# Fitting a minibinder to a helix-turn-helix domain

How can a small helical protein cover a surface where aromatic rings, aliphatic side chains and charges lie close together? Burying nonpolar groups is generally favorable, but each polar group taken out of water needs a new partner. This is the problem posed by our target, a helix-turn-helix type 11 domain-containing protein from Nostocales.

Target sequence: MNYINQIILEQLRSGGKTAGELKDTLECSYSVLDKALRELIEASEIEPGWSNDDCPVRIYKLKRKQGAIPFWMNQ

Starting minibinder, 80 residues: SLADELERKFRESRRIEGKDPKKSNRLLFSVLRVLEESSEELMYEPGGVSMMRESGAYSKSETHRAIVKLVDKYLNKFKN

Folding the sequences together gives this model.
Amino acid sequence: MNYINQIILEQLRSGGKTAGELKDTLECSYSVLDKALRELIEASEIEPGWSNDDCPVRIYKLKRKQGAIPFWMNQ
Amino acid sequence: SLADELERKFRESRRIEGKDPKKSNRLLFSVLRVLEESSEELMYEPGGVSMMRESGAYSKSETHRAIVKLVDKYLNKFKN
Repeated sequence: MNYINQIILEQLRSGGKTAGELKDTLECSYSVLDKALRELIEASEIEPGWSNDDCPVRIYKLKRKQGAIPFWMNQ
Repeated sequence: SLADELERKFRESRRIEGKDPKKSNRLLFSVLRVLEESSEELMYEPGGVSMMRESGAYSKSETHRAIVKLVDKYLNKFKN
């Protein structure tokens, strides 16, 4: 796992973030960030979404893994 | 049918854009969200549009037009 992808995952532990918010932390180009985000989506580590308001801004979140559901629902 | 419902929402979104921009945008994105669930290929293009907006390369109106074009494109693919 490369450094950029690991930093993205760590940043998303606190909640969903836009590409701009992630870029500010990473100090990388949008091109490098786009590639990293696509890799993480393909690996099922993150999922893209939209902001909770009517704003057309893409928000990225950690993907809920099946094992992350409460144990009583999985039993 | 789902395809008929998505088409109706998209048409309504286009019809009311000048009168009720907030509702128009909500309809547009509700259609897009459903279309994104039907294909991995459709998950990537809106991200690029959003990055163009965040970087300042697209104005709000340019971003909106790009999203409308994507929904139109994806809706046609969904129906086929």

All structures and all gains or losses in binding described here are computed predictions, unconfirmed by experiment.

In the starting complex, binder helix 2 lays F29 and L32 against target W50, while binder E36 forms a salt bridge with target R58. On helix 3, P46 also meets W50, and M43 and S50 hydrogen bond to R58. From the same helix, Y44 rests against target R38 and I41, M51 and S55 meet target Y30, and E54 hydrogen bonds to the target segment from T18 to G20.

Each mutant is made from, and compared with, the current lead, meaning the best design so far. Swaps always refer to binder residues.

## 1. R26F/T63S

Predicted binding is much weaker with R26F/T63S. In the lead, R26 on helix 2 has no steady target partner, and T63 on helix 4 only grazes target P56. The mutant cannot be placed reliably on the target. Such sparse contacts do not explain the loss, and neither swap can be blamed individually.

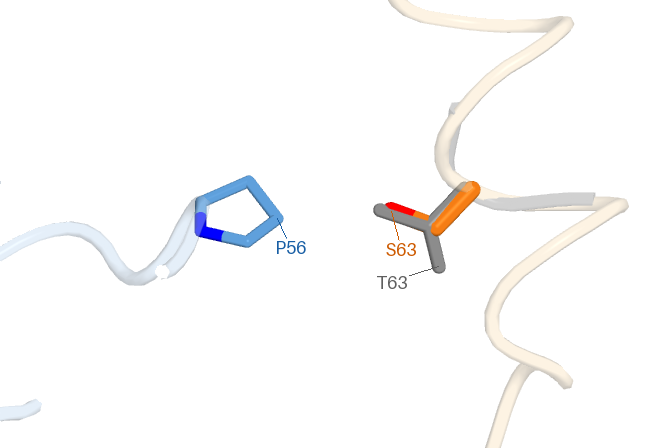
T63S near target P56, with the mutant overlaid on the earlier design's pose, the old side chain in gray, the new one in orange and the target in blue. In every panel, a dashed line is a polar contact in that particular model; some don't hold up in repeat predictions, and the text doesn't count them.

## 2. T63I

The single swap T63I weakens predicted binding. Isoleucine keeps threonine's branched shape but replaces its hydroxyl with a larger hydrocarbon group. The original contact with target P56 is marginal and the mutant's docking is uncertain, so the cause is unclear. Added hydrophobicity alone does not appear to help here.

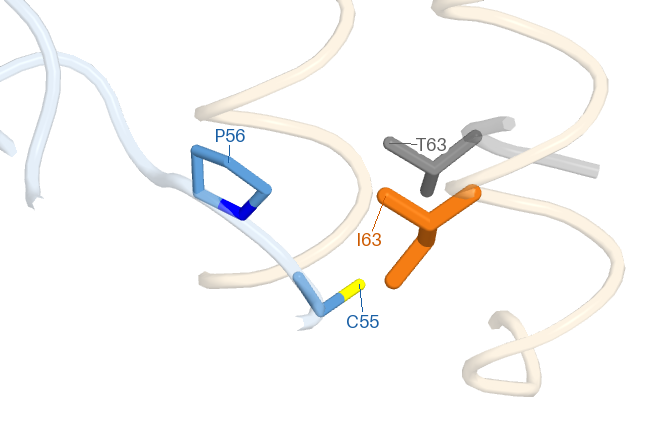
T63I beside target C55 and P56.

## 3. R26M/L32S

Combining R26M with L32S makes predicted binding much weaker. Binder R26 has no consistent contact to lose, whereas L32 lies against target W50. Shrinking that leucine to a polar serine plausibly removes nonpolar cover from the indole ring. However, the mutant has no dependable bound structure, and the swaps are not tested separately.

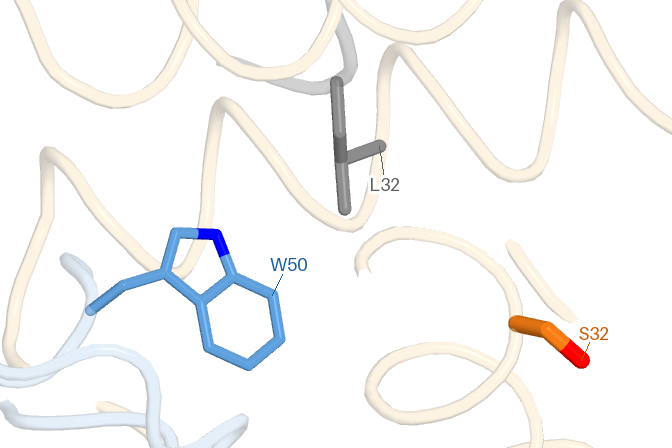
L32S beside target W50, with the mutant overlaid on the earlier design's pose.

## 4. S55W

S55W gives weaker predicted binding. The small serine on helix 3 sits against target Y30. Tryptophan could in principle pair its ring with that tyrosine, but no convincing complex emerges. One possibility is that the position leaves too little room for an indole.

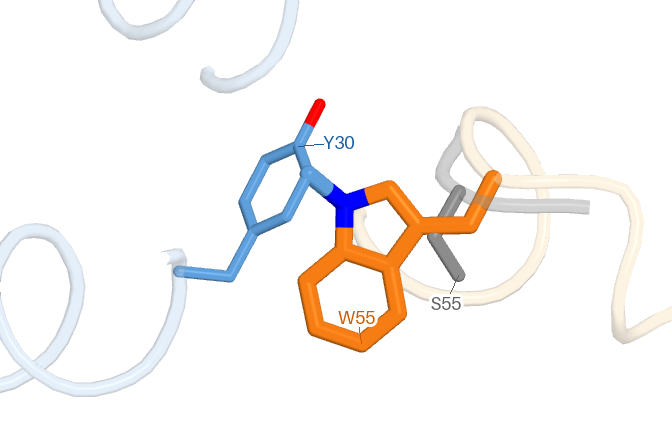
S55W next to target Y30.

## 5. Y44W

With Y44W, predicted binding is essentially unchanged, and the lead keeps its tyrosine. The larger ring still lies against target R38 and I41 and now reaches E42. Elsewhere, binder K22 comes into contact with target D54. Either aromatic residue seems able to cover this part of the target helix, and the extra reach brings no evident benefit.

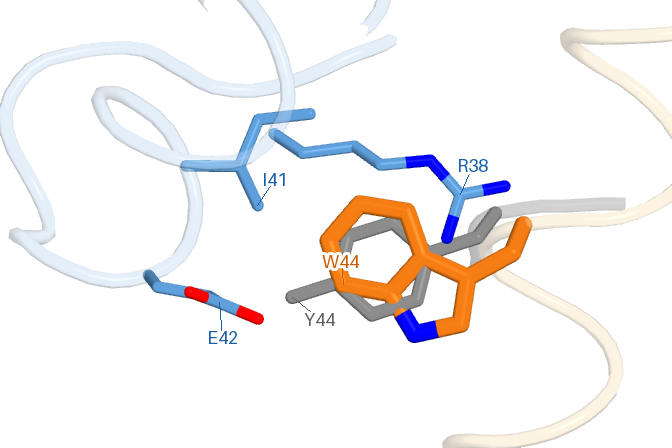
Y44W with target R38, I41 and E42.

## 6. I67L

I67L leaves predicted binding much weaker. I67 on helix 4 only brushes target W50, and the mutant's position on the target is unresolved. Direct contact does not account for so large an effect. Because leucine has the same volume but branches differently, it may disturb the packing among the binder's own helices.

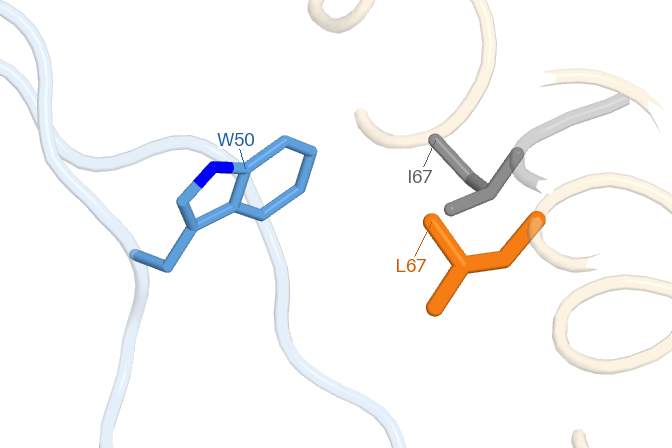
I67L near target W50.

## 7. N25R/M43E

For N25R/M43E, predicted binding is much weaker. Binder N25 lies at the fringe of target D54, while M43 rests against target P48 and makes a backbone hydrogen bond to R58. Putting a carboxylate beside the nonpolar proline ring could be costly, but the arginine may also contribute, and there is no reliable complex to inspect. The starting design remains the current lead.

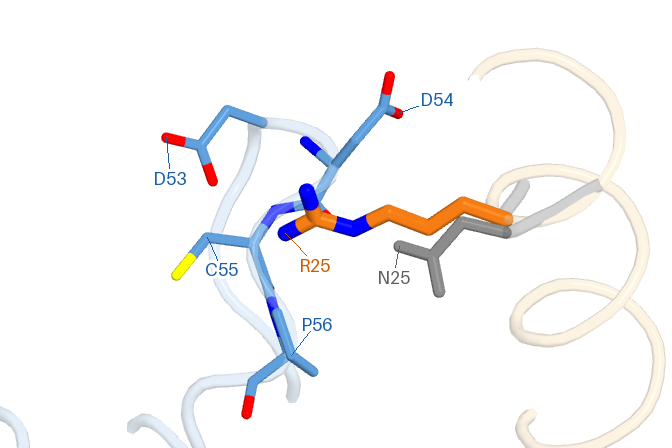
N25R near target D53, D54, C55 and P56, with the mutant overlaid on the earlier design's pose.

## 8. G48K

G48K strengthens predicted binding, and this mutant becomes the current lead. The glycine has no steady target contact. The lysine lies close to target R38, a pairing of positive charges that cannot explain the gain. Position 48 is within helix 3, so a reasonable inference is that replacing flexible glycine with a better helix former steadies this binding segment.

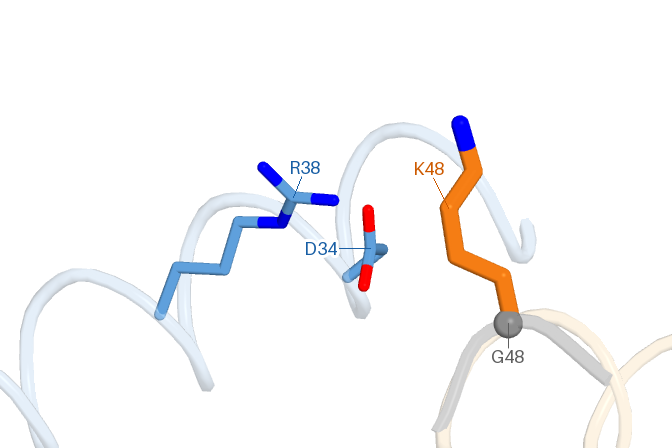
G48K with target D34 and R38.

## 9. E54T

Predicted binding becomes much weaker with E54T, so the lead retains glutamate. E54 hydrogen bonds to target T18 and to the backbone of A19 and G20, and also touches V57. These backbone groups lie at the start of a helix, where exposed amides suit a carboxylate. Threonine is shorter and neutral and probably cannot replace that arrangement unaided, although the mutant's placement is too uncertain to tell.

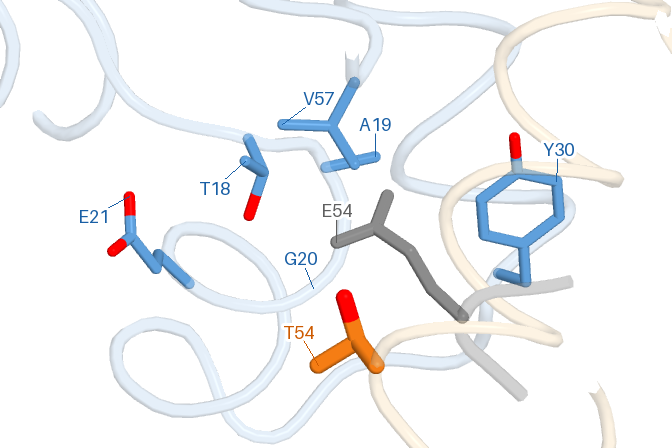
E54T among target T18, A19, G20, E21, Y30 and V57.

## 10. P46A

P46A makes predicted binding much stronger and joins G48K in the current lead. Both proline and alanine sit against target W50, so no new partner accounts for the improvement. Proline restricts the backbone and lacks an amide hydrogen. Alanine may let helix 3 adopt a better geometry while still offering a small nonpolar surface to the indole.

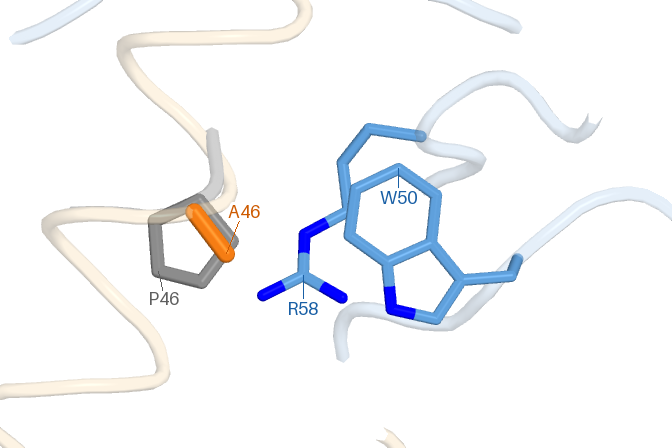
P46A beside target W50 and R58.

## 11. E54T

On the lead that now carries A46, E54T again gives much weaker predicted binding. Threonine touches target Y30, giving up the glutamate's hydrogen bonds to T18, A19 and G20. Binder S50 also loses its hydrogen bond to the backbone of target R58. A new bond from binder R33 to the backbone of target S51 apparently cannot compensate.

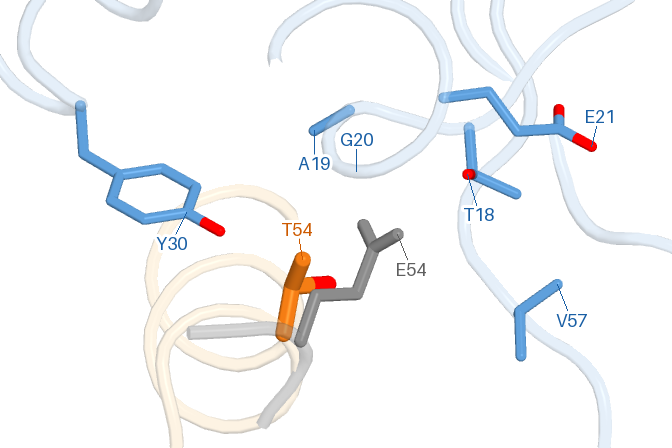
E54T in the A46 background, with target T18, A19, G20, E21, Y30 and V57.

## 12. K22T

K22T leaves predicted binding about where it was and is not adopted. In the lead, K22 on helix 2 lies against target D54 and forms a salt bridge with it. Threonine scarcely reaches that aspartate. The ion pair therefore seems to contribute little, as is common where water competes for both charges.

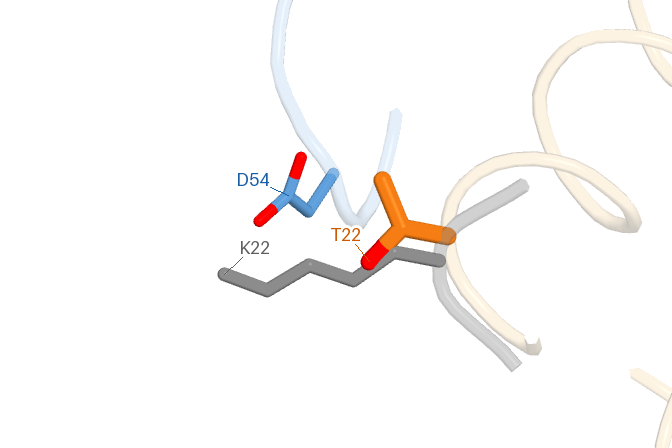
K22T near target D54.

## 13. K22S

Predicted binding also holds steady with K22S. Serine replaces the salt bridge to target D54 with a hydrogen bond. Lysine, threonine and serine all fare alike, which suggests that this position tolerates varied polar side chains. The current lead keeps K22.

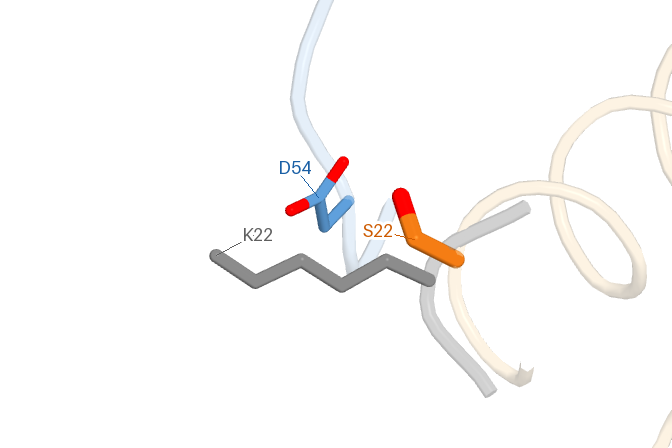
K22S near target D54.

## 14. R33A/Y44E

The pair R33A/Y44E weakens predicted binding and is dropped. Binder R33 lies against target W50, a contact that alanine does not maintain. At position 44, glutamate still meets target R38 but leaves I41. Meanwhile, binder R53 gains a hydrogen bond to the backbone of target C55. Both swaps remove packing against hydrophobic target residues, so either or both could be responsible.

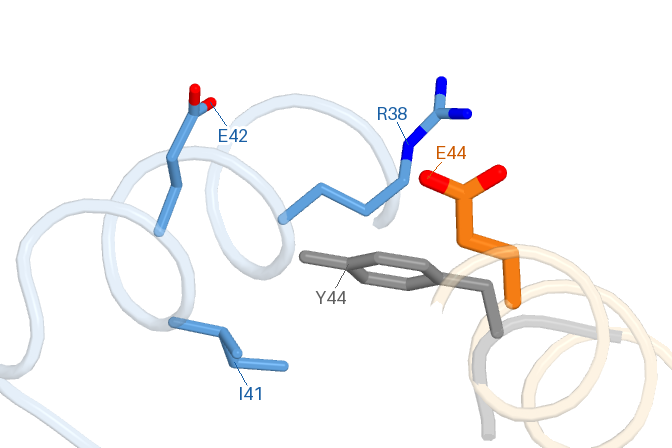
Y44E with target R38, I41 and E42.

## 15. E54T/T63Y

Together, E54T and T63Y give stronger predicted binding, and both enter the current lead. T63 has no steady contact in the preceding lead, but Y63 reaches target C55 and V57 and hydrogen bonds to the backbone of P56. T54 now nestles against target T18 and V57, and of the glutamate's hydrogen bonds it keeps the one to the G20 backbone. Binder M51 gains contact with target L33 and binder S55 hydrogen bonds to target Y30, while binder S50 loses contact with target W50.

E54T alone is strongly unfavorable in the same lead, so T63Y is what reverses the outcome. Tyrosine combines reach, a broad ring and a hydroxyl, a combination that serine and isoleucine lack. By engaging the target loop, it may seat the binder so that the shorter T54 fits. Whether Y63 would also help alongside E54 is untested.

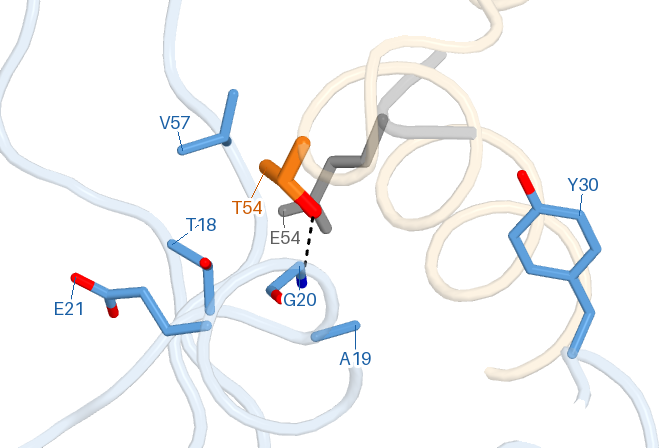
E54T in the double mutant, with target T18, A19, G20, E21, Y30 and V57.

## 16. S50H

S50H results in much weaker predicted binding, and serine stays. Histidine touches target W50, V57 and R58 but lacks the serine's hydrogen bond to the R58 backbone. Binder E36 and A46 lose their packing against W50, and binder K22 loses its salt bridge to target D54.

New contacts do form: binder R26 pairs with target D54, binder R33 bonds to the backbone of target S51, and binder T54 meets target Y30. Such widespread rearrangement suggests that the ring wedges into a tight space and shifts the interface.

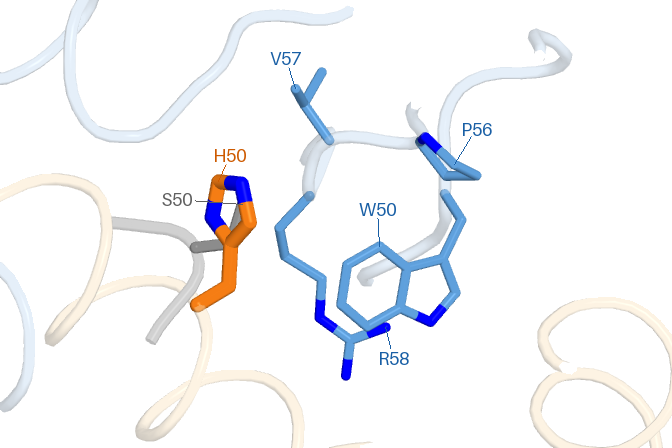
S50H among target W50, P56, V57 and R58.

## 17. L32H

With L32H, predicted binding is much weaker, so the lead keeps leucine. L32 presents a purely aliphatic surface to target W50, whereas histidine is flat and polar. The mutant has no well-defined bound arrangement. The result suggests a need for nonpolar packing here, consistent with the earlier mutant containing L32S.

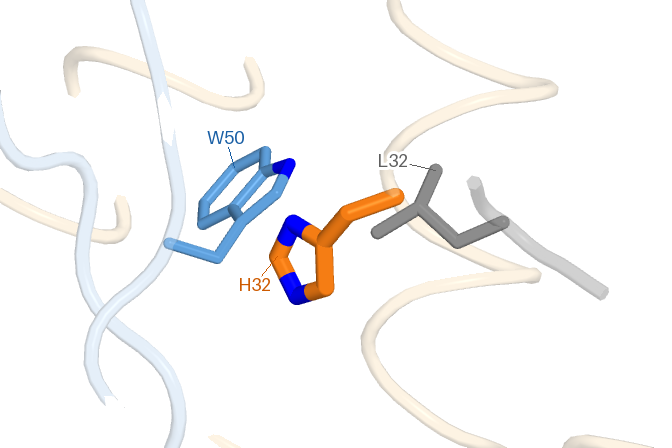
L32H beside target W50.

## The final design

The best design is mutant 15, which carries P46A/G48K/E54T/T63Y. Its predicted binding is much stronger than that of the starting design, and its interface is modelled with confidence.

Final sequence: SLADELERKFRESRRIEGKDPKKSNRLLFSVLRVLEESSEELMYEAGKVSMMRTSGAYSKSEYHRAIVKLVDKYLNKFKN

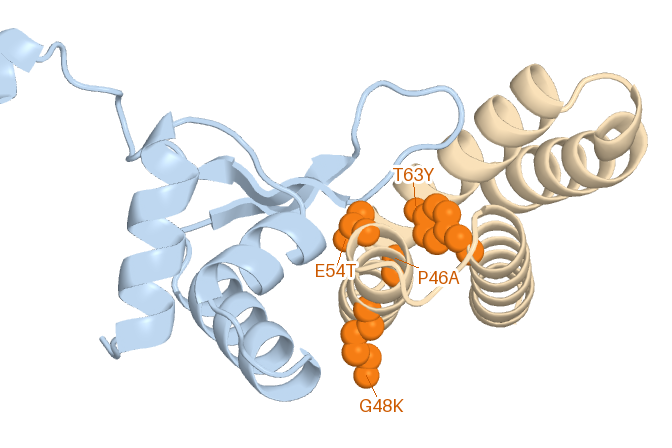
The whole final complex, with the target in pale blue, the binder in pale orange and the side chains changed by P46A/G48K/E54T/T63Y as orange spheres.

## What this target wants from a binder

The predictions favor nonpolar cover around target W50, supplied by binder F29, L32 and A46, with R33 alongside and E36 also pairing with target R58. Within this group, single swaps support leucine over histidine at 32 and alanine over proline at 46. Nearby, isoleucine is preferred to leucine at binder position 67.

Along binder helix 3, they favor an aromatic residue at 44, lysine over glycine at 48, and small serines at 50 and 55 that can hydrogen bond to the target. M43 and M51 provide further modelled packing. Position 54 favors glutamate when 63 is threonine, but the best predicted combination is T54 with Y63, whose ring engages the target loop from C55 to V57. Binder position 22 accepts several polar residues.

The predictions argue against polar replacements for L32, bulky rings at 50 or 55, and threonine at 54 without the accompanying tyrosine at 63.